The starting design is a nanobody modelled against UPF0102 protein CO149_00475 from Nitrospirota. It rests its three CDR loops and part of its framework against the target's strands, nearby loops and the end of a helix.

Target sequence: MTTPSQQFGRSAEELAEEWLRKKGYRILERNLRVGRGELDLIAQHHDTLVFIEVKGRRTNQFGGAPYAIDARKKRQIIKLASSYLAQHGLSNQFCRFDVILIAGTTQGSPKLTHLEQAFEVSSSDWQW

Starting binder: EVQLVESGGGLVQAGGSLRLSCVASGITVSDSILAWYRQPPGNERDWVATIGSGRTNYADSVKGRFTVSRDNAKNTLYLQMNSLEPEDTATYYCWDLANRIWGQGTLVTVSS

This is the structural model for those sequences.
């Protein structure tokens, strides 16, 4: 078990960033406000732009169901990503949407699962 | 230290062609999201094109006339400009998204 400093423990986002850097990602944005919404992490892996949603859970239960992002959250992420892409001249650029799940955040060694390309975006998804 | 150096600008007649280069150091162009911008005299910088993830995006004003490419061996980004118009007159800059670094620019002048 890693002992935190005199401050409280690390957030799910901090753990996700550490994991991503070890995997060769460059973090471009953290908790970026886009209008009324927020994108958790935006990173670059090689020359690919990656939008990353981070989800933390208190405990890690045996045989939990596979994660599935709900349609409303997917549409929200796509809308926010579209705004970011337009701001940077990237509107037609391929980008990847990932999810990082962190379980057991209140217990010893948290478990991290990185779901690369957790969903795909169709042309109809860009119309919101 | 990341550095981007543009070159290849000059005077060219309308209808002509020109190729700009952006030599990079401190980054690897094949692992980067890179863009070309241009600044017409007395105006703001306008986005021209972006390359990354196996795709290249172009501003509507340059589609079909401009092409971006990379030479990994020379660590260089190129902008091929064909069918140039006087409205293409500008200082052209390359830009690296991850480091938010600009080059110093190269001037292109298109005469009528």
């Amino acid at each position: 078990m890693t002992t935190p400093s005199q401050q409280f423990g690390r957030s799910a986002e901090e753990l996700a960033e550490e994991w991503l850097r070890k995997k060769g990602y460059r973090i471009l944005e953290r908790n970026l406000r886009v209008g009324r919404g927020e994108l958790d992490l935006i990173a670059q892996h090689h020359d690919t732009l990656v939008f990353i949603e981070v989800k933390g859970r208190r405990t890690n239960q045996f045989g939990g169901a596979p994660y599935a992002i709900d349609a409303r959250k997917k549409r929200q992420i796509i809308k926010l990503a579209s705004s970011y892409l337009a701001q940077h001249g990237l509107s037609n650029q391929f980008c990847r949407f990932d999810v990082i799940l962190i379980a057991g955040t209140t217990q010893g060694s948290p478990k991290l699962t990185h779901l690369e390309q957790a969903f795909e975006v169709s042309s109809s998804d860009w119309q919101w | 230290e990341v550095q981007l150096v543009e070159s290849g600008g000059g005077l060219v007649q309308a209808g002509g062609s020109l190729r700009l280069s952006c030599v990079a150091s401190g980054i690897t162009v094949s692992d980067s999201i890179l863009a070309w911008y241009r600044q017409p005299p007395g105006n703001e910088r306008d986005w021209v094109a972006t390359i990354g993830s196996g795709r290249t995006n172009y501003a509507d004003s340059v589609k079909g006339r401009f092409t971006v490419s990379r030479d990994n061996a020379k660590n260089t980004l190129y902008l091929q400009m064909n069918s140039l118009e006087p409205e293409d007159t500008a200082t052209y800059y390359c830009w690296d998204l991850a480091n938010r670094i600009w080059g110093q620019g190269t001037l292109v002048t298109v005469s009528s």

Numbering runs sequentially along each chain and follows no antibody scheme. The binder's CDR1 lies by target Gln44 and His46, CDR2 meets target Asp47 and the loop from Gly89 to Phe94, and CDR3 reaches target Arg26, Leu28, Glu29 and His88.

All structures and outcomes here come from computation, not experiment. Every substitution is in the binder, and each variant is made from and compared with the best design so far, called the reference.

## Variant 1

Q: Asp31 in CDR1 hydrogen-bonds to target His46 and, through a backbone contact, Gln44. After Asp31Asn, how well does the nanobody bind?

A: Probably far less well than before. No reliable binding pose emerges. Asparagine keeps the shape but removes the negative charge, which may matter beside the histidine.

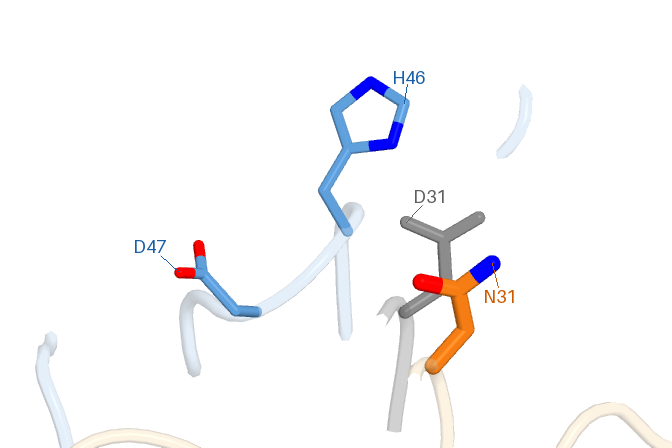
Asp31Asn near target His46 and Asp47, with the old side chain gray, the new one orange and target residues blue. The close-ups each come from a single predicted structure, whose polar contacts are dashed; the discussion ignores those that don't recur across predictions.

## Variant 2

Q: In CDR2, Gly52 grazes target Asp47 and Gln93, while Arg55 hydrogen-bonds to target Asn92 and Gln93 and lies against Phe94. True or false: Gly52Arg/Arg55Trp would favor binding.

A: False; it is predicted to disfavor binding strongly. The complex cannot be modelled with confidence. Two bulky newcomers may crowd the loop, though neither can be blamed separately.

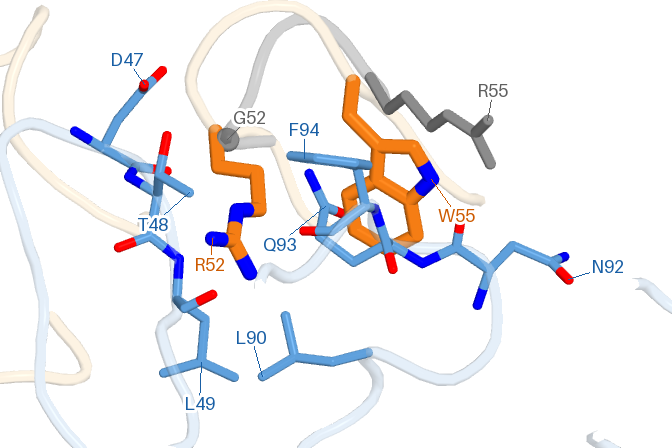
Gly52Arg/Arg55Trp laid onto the earlier pose, with target Asp47, Leu49 and Asn92 to Phe94.

## Variant 3

Q: Arg55 holds the target's Asn92 to Phe94 stretch, and Arg100 in CDR3 forms a salt bridge with target Glu29 and a hydrogen bond to the Leu28 backbone. Is Arg55Lys/Arg100Asp an upgrade?

A: No, a large predicted downgrade, with no dependable pose. Aspartate would face the like charge of target Glu29, a plausible cause, but Lys55 may contribute too.

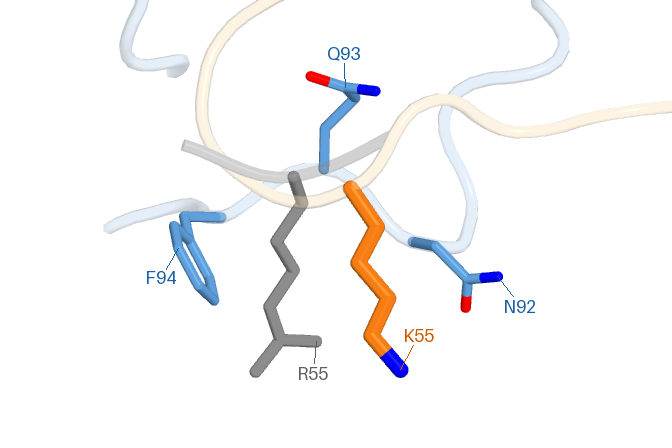
Arg55Lys beside target Asn92, Gln93 and Phe94.

## Variant 4

Q: Thr56 in CDR2 has no steady target contact, and Arg100 engages target Leu28 and Glu29. Would Thr56Val/Arg100Lys be expected to raise or lower binding?

A: Raise it, most likely by a lot, and this becomes the reference. Lys100 keeps both of arginine's interactions, while Val56 only brushes target Asn92. Elsewhere, binder Asp31 and Ser32 gain hydrogen bonds to target Arg26, though Asp31 stops resting against His46. Binder Ile33 trades target Asp47 and Leu49 for Leu90. The gain may reflect this reseating, but the pair does not tell us which substitution drives it.

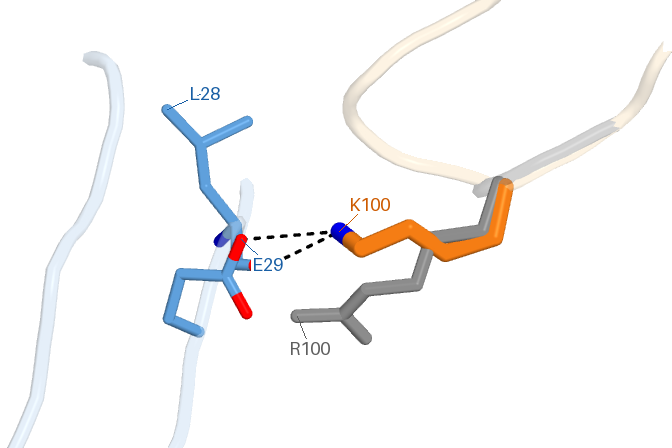
Arg100Lys at target Leu28 and Glu29, with the old binder laid onto the new pose.

## Variant 5

Q: Leu97 in CDR3 rests against His88 on the target's helix. Does Leu97Trp affect binding?

A: It seems to: predicted binding weakens sharply, and no trustworthy pose remains. The large, rigid indole may not fit where leucine does.

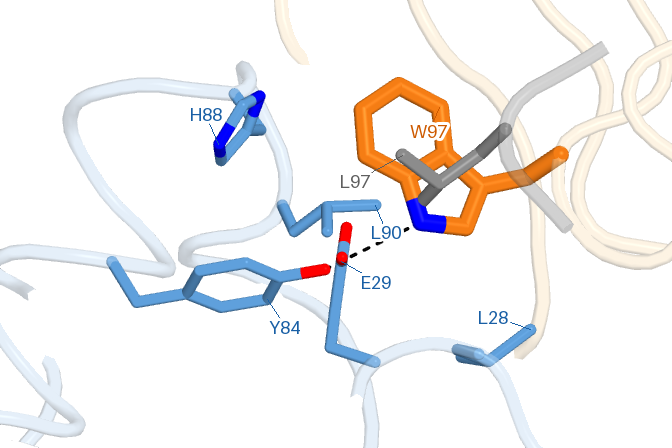
Leu97Trp among target Leu28, Tyr84, His88 and Leu90.

## Variant 6

Q: Ser53 in CDR2 touches target Asp47, hydrogen-bonds to its backbone and makes a backbone hydrogen bond with Gln93. With Ser53Gly, does the binder become less sticky?

A: Yes, much less sticky in the prediction. Glycine only skims target Asp47 and Phe94, and binder Ser32 loses its bond to target Arg26. Removing the side chain probably costs contact and loosens the loop.

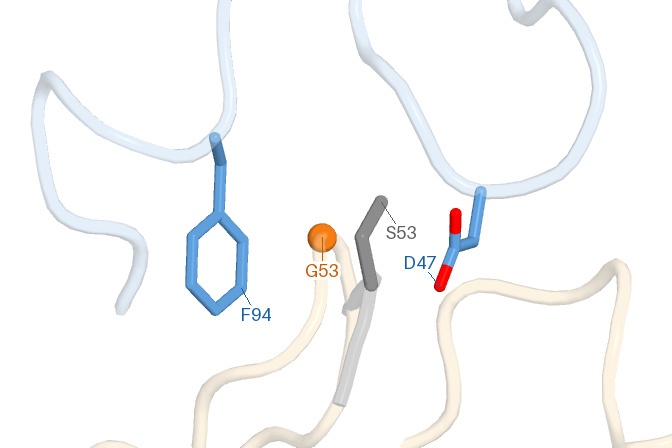
Ser53Gly near target Asp47 and Phe94, with the old binder laid onto the new pose.

## Variant 7

Q: Asp31 now makes backbone hydrogen bonds with target Arg26 and Gln44, and Ile33 sits against target Gln44 and Leu90. How well does Asp31Asn/Ile33Leu bind?

A: Probably far less well. Asn31 keeps only the bond to target Arg26, Leu33 exchanges target Leu90 for Leu28, and binder Ser53 loses its bond to target Asp47. Asn31 already fared badly alone, so leucine's share is unclear.

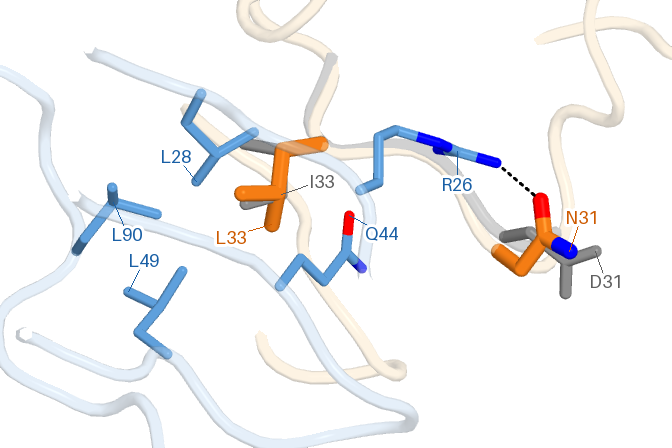
Asp31Asn/Ile33Leu with target Arg26, Leu28, Gln44 and Leu90.

## Variant 8

Q: Ser53 hydrogen-bonds with target Asp47 and Gln93. True or false: Ser53Lys would favor binding.

A: False; it is predicted to disfavor binding. Lysine lies against target Asp47 but forms no salt bridge, and both hydrogen bonds disappear. An opposite charge nearby seems to offer little unless the geometry lets the two pair.

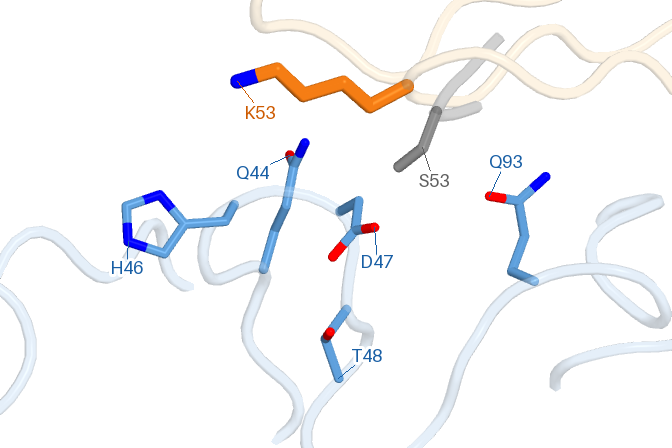
Ser53Lys beside target Gln44, Asp47 and Gln93.

## Variant 9

Q: Ser53 meets target Asp47 and Gln93, while Arg55 lies along target Asn92 to Phe94 and hydrogen-bonds to the Asn92 backbone. Is Ser53His/Arg55Leu an upgrade?

A: No, more of a predicted sidegrade, so the reference stays. His53 still touches target Asp47 and keeps the backbone bond with Gln93. Leu55 covers target Asn92 and Gln93 and gains its own backbone bond with the latter. That may offset the lost side-chain hydrogen bonds, and it suggests position 55 need not be charged.

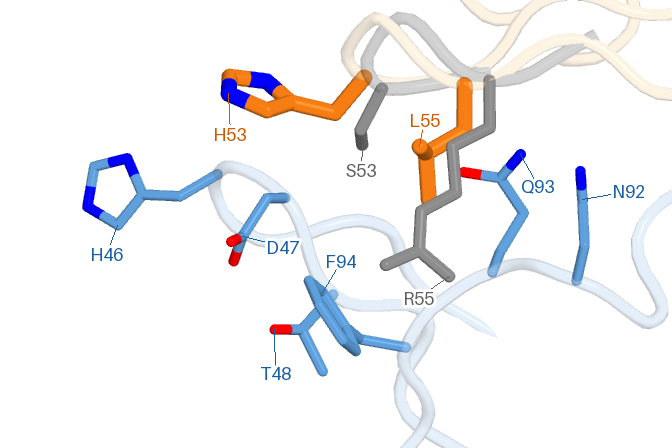
Ser53His/Arg55Leu with target Asp47, Asn92, Gln93 and Phe94.

## Variant 10

Q: Thr50 in CDR2 hydrogen-bonds to the backbone of target His88 and nestles against Gly89 and Leu90. Would Thr50Tyr be expected to raise or lower binding?

A: Lower it, most likely by a lot. The model finds no convincing pose. Tyrosine also has a hydroxyl, but probably holds it too far out for such a close approach to the target's backbone.

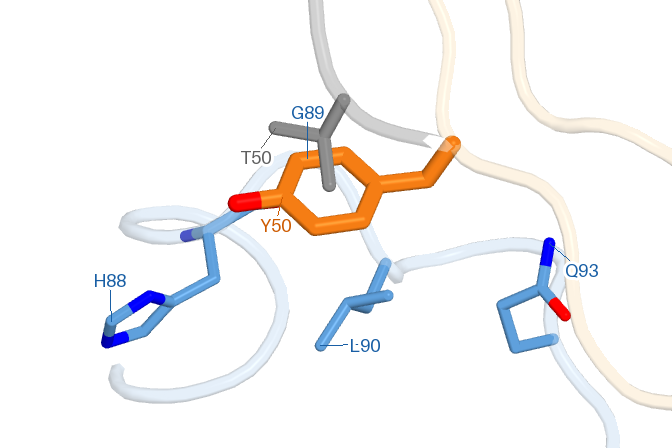
Thr50Tyr at target His88, Gly89 and Leu90.

## Variant 11

Q: Ile33 contacts target Gln44 and Leu90, and Gly52 lightly touches target Gln93. Does Ile33Met/Gly52Val affect binding?

A: It seems to: predicted binding weakens greatly. Met33 reaches target Leu28 and Leu49 but leaves Leu90, and Val52 presses against target Gln93. Meanwhile binder Ser53 loses both hydrogen bonds, and binder Arg55 no longer rests against target Asn92. The added bulk may disturb CDR2.

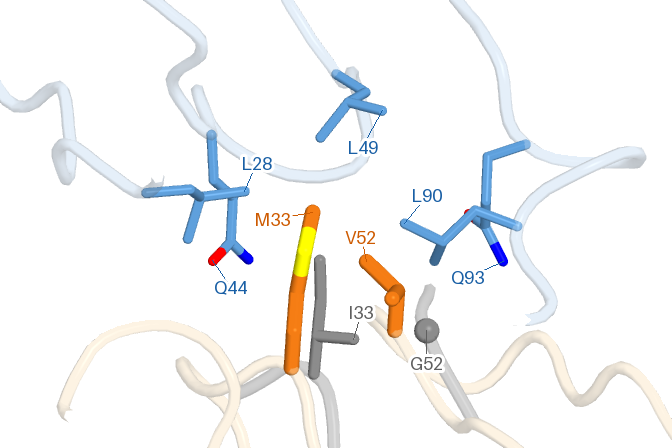
Ile33Met/Gly52Val among target Leu28, Gln44, Leu49, Leu90 and Gln93.

## Variant 12

Q: Ser32 in CDR1 hydrogen-bonds to target Arg26, and Asn57 in CDR2 to target Asn92 and the Gly89 backbone. With Ser32Val/Asn57Thr, does the binder become less sticky?

A: No, it is predicted to be about equally sticky, and the reference stays. Thr57 reproduces asparagine's contacts, and Val32 leans on target Arg26. Binder Asp31 and Ser53 lose hydrogen bonds while Gly52 gains one with target Gln93, so some of these bonds appear replaceable.

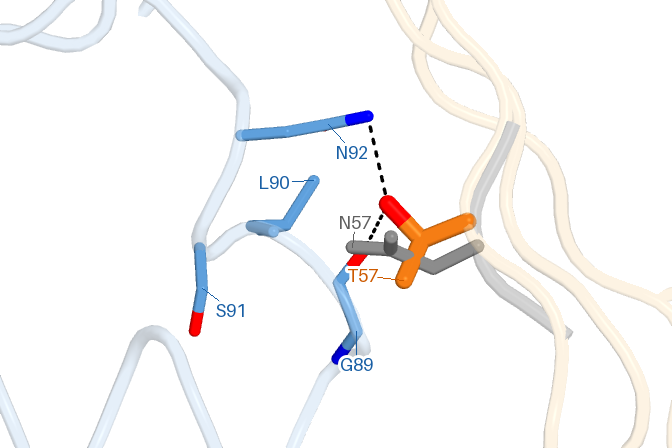
Asn57Thr beside the target loop from Gly89 to Asn92.

## Variant 13

Q: Val56 makes only glancing contact with target Asn92. After the reversion Val56Thr, how well does the nanobody bind?

A: Probably about as well as before, and Val56 is retained. Thr56 makes a backbone hydrogen bond with target Asn92, and binder Ser53 switches its bond from target Asp47 to Gln44. This variant differs from the start only by Arg100Lys, so lysine appears responsible for the earlier gain. Its own contacts, which match arginine's, do not explain why.

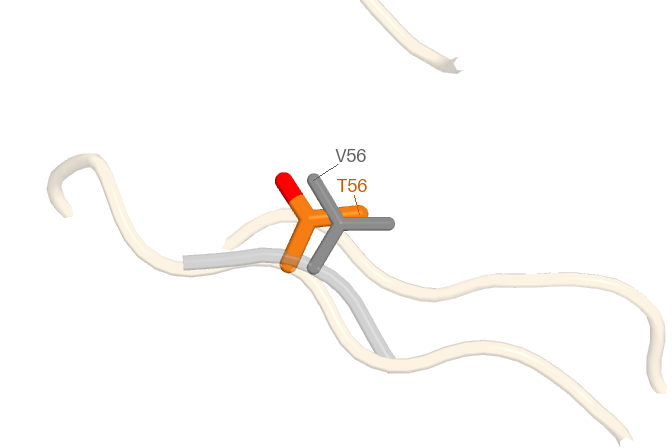
Val56Thr, with no target residue close enough to be drawn.

## Variant 14

Q: Ile33 lies against target Gln44 and Leu90, and Leu97 against target His88. True or false: Ile33Pro/Leu97Thr would favor binding.

A: False; it is predicted to disfavor binding heavily, leaving no credible pose. Proline constrains the backbone and threonine offers less hydrophobic surface, so either could be responsible.

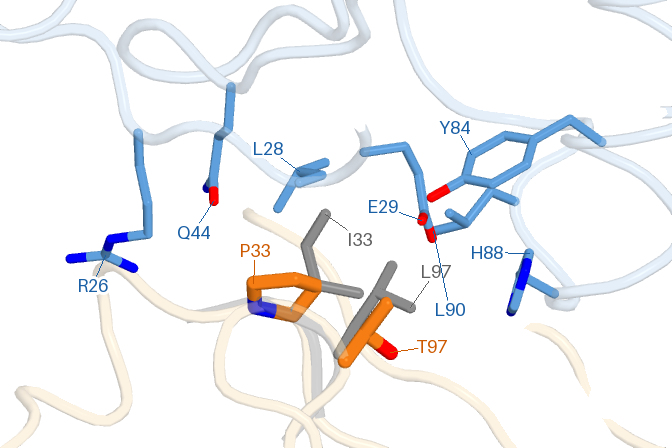
Ile33Pro/Leu97Thr laid onto the earlier pose, with target Leu28, Gln44, His88 and Leu90.

## Variant 15

Q: Ser53 bonds with target Asp47 and Gln93, and Arg55 runs along target Asn92 to Phe94. Is Ser53Pro/Arg55Trp an upgrade?

A: No, a large predicted downgrade. Pro53 merely grazes target Gln44, while Trp55 contacts target Leu90 and hydrogen-bonds to Gln93. Binder Ser32 lets go of target Arg26, and binder Thr50 of target Leu90. Proline may distort the loop, but Trp55 appears in two poor variants and is also suspect.

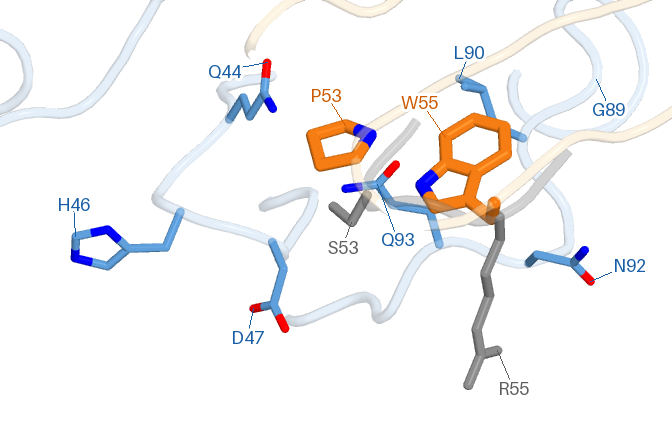
Ser53Pro/Arg55Trp with target Gln44, Asp47, Leu90 and Gln93.

## Variant 16

Q: Ile33 touches target Gln44 and Leu90. Would Ile33Met alone be expected to raise or lower binding?

A: Lower it, most likely, although less than it did alongside Gly52Val, which suggests valine added to that loss. Methionine keeps both contacts and adds target Leu49, so the contacts do not explain the decline. The stiffer, branched isoleucine may simply fit better.

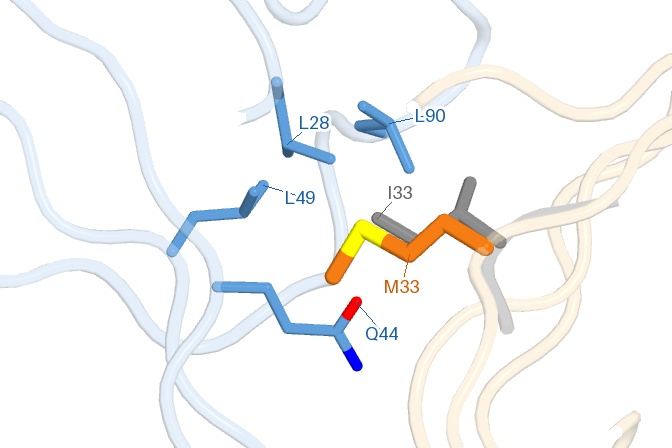
Ile33Met among target Leu28, Gln44, Leu49 and Leu90.

## Variant 17

Q: Thr50 bonds to the backbone of target His88 and touches Gly89 and Leu90. Does Thr50Asn affect binding?

A: It seems to: predicted binding weakens greatly. Asn50 keeps only target Leu90, and the pose shifts. Binder Ile33 gains target Asp47 and Leu49, but binder Asp31 and Ser32 lose their bonds to target Arg26. Together with the tyrosine result, this suggests the site needs threonine's compact shape as well as its polarity.

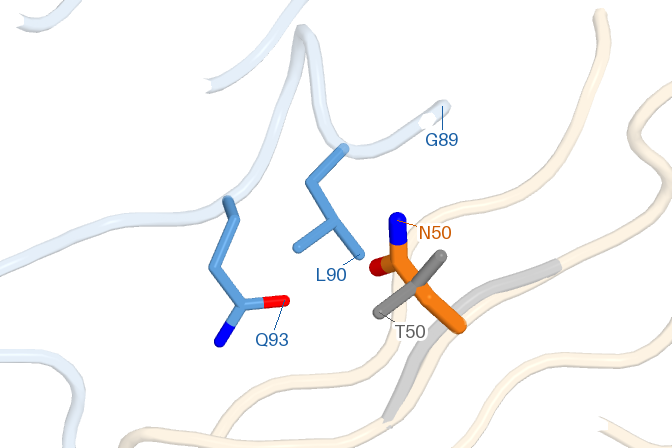
Thr50Asn near target Gly89, Leu90 and Gln93, with the old binder laid onto the new pose.

## Variant 18

Q: Gly52 makes only faint contact with target Gln93. With Gly52Leu, does the binder become less sticky?

A: No, it is predicted to become stickier, and this is the new reference. Leu52 settles against target Leu49 and Gln93, and binder Ile33 gains target Leu28. The added hydrophobic contact apparently outweighs the hydrogen bonds lost by binder Ser32 and Ser53. Leucine reaches target Leu49, which the shorter valine did not, while arginine would have brought a charge to this greasy spot. Both of those came with a second substitution, so the comparison is tentative.

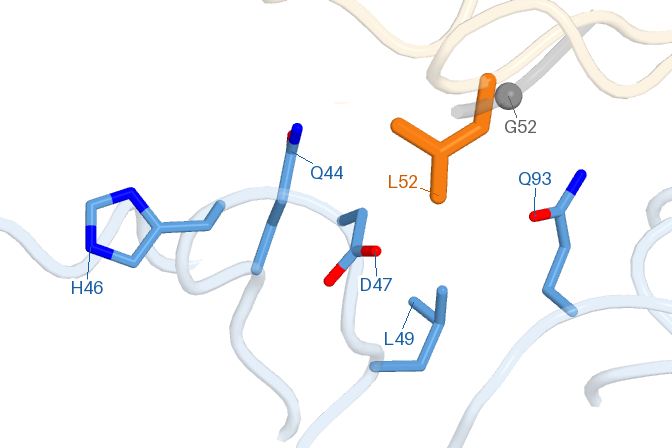
Gly52Leu with target Gln44, Asp47, Leu49 and Gln93.

## Variant 19

Q: Val56 now has no steady target contact, and Asn57 rests against target Gly89 and Asn92. After Val56Leu/Asn57Tyr, how well does the nanobody bind?

A: Probably far less well. Leu56 stays off the target, and Tyr57 trades target Asn92 for Ser91. Despite new contacts elsewhere, binder Ile33 and Thr50 both lose target Leu90, and Thr50 also loses target Gly89. The ring may push the target loop away from them, though tyrosine is not tested alone.

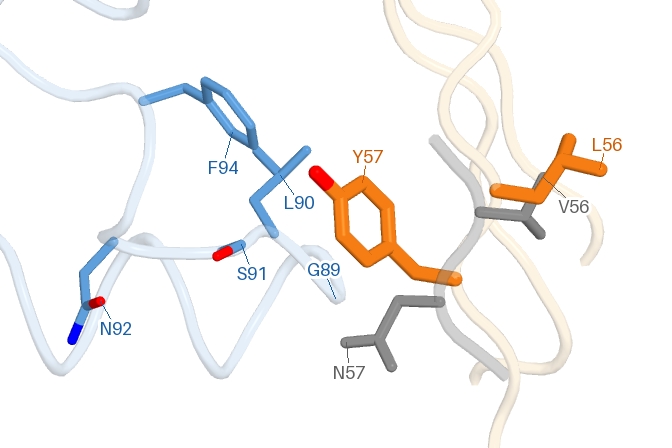
Val56Leu/Asn57Tyr beside target Gly89, Leu90, Ser91 and Asn92.

## What this target wants

The best design is variant 18, carrying Gly52Leu/Thr56Val/Arg100Lys. It is predicted to bind far better than the start, with a confidently modelled interface.

Final binder: EVQLVESGGGLVQAGGSLRLSCVASGITVSDSILAWYRQPPGNERDWVATILSGRVNYADSVKGRFTVSRDNAKNTLYLQMNSLEPEDTATYYCWDLANKIWGQGTLVTVSS

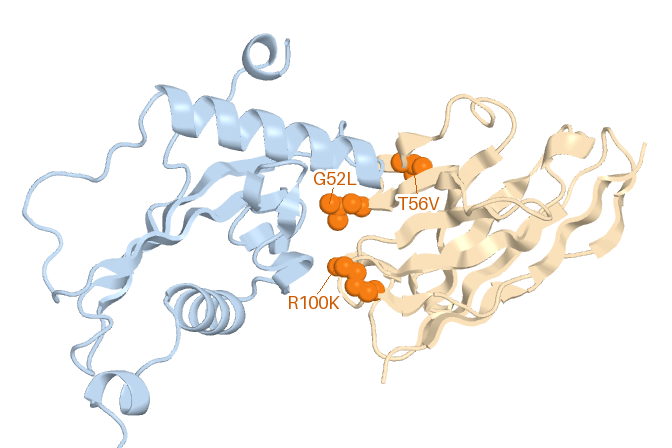
The whole final complex, with the target pale blue, the binder pale orange and side chains that differ from the start as orange spheres.

The predictions favor medium-sized hydrophobic side chains on the binder: Ile33 against target Leu28, Gln44 and Leu90, Leu52 against target Leu49 and Gln93, and Leu97 against target His88. They also favor three polar anchors: Asp31 by target Arg26 and Gln44, compact Thr50 at the backbone of target His88, and a positive charge at 100 facing target Glu29, preferably lysine.

Other binder positions look more forgiving. Position 56 takes valine or threonine, and Ser53His/Arg55Leu and Ser32Val/Asn57Thr are each tolerated as pairs.

The models argue against asparagine at 31 or 50, methionine at 33, glycine or lysine at 53, and large aromatics at 50 or 97. On the weaker evidence of paired substitutions, they also discourage aromatics at 55 and 57, proline at 33 or 53, valine or arginine at 52, and an acid at 100.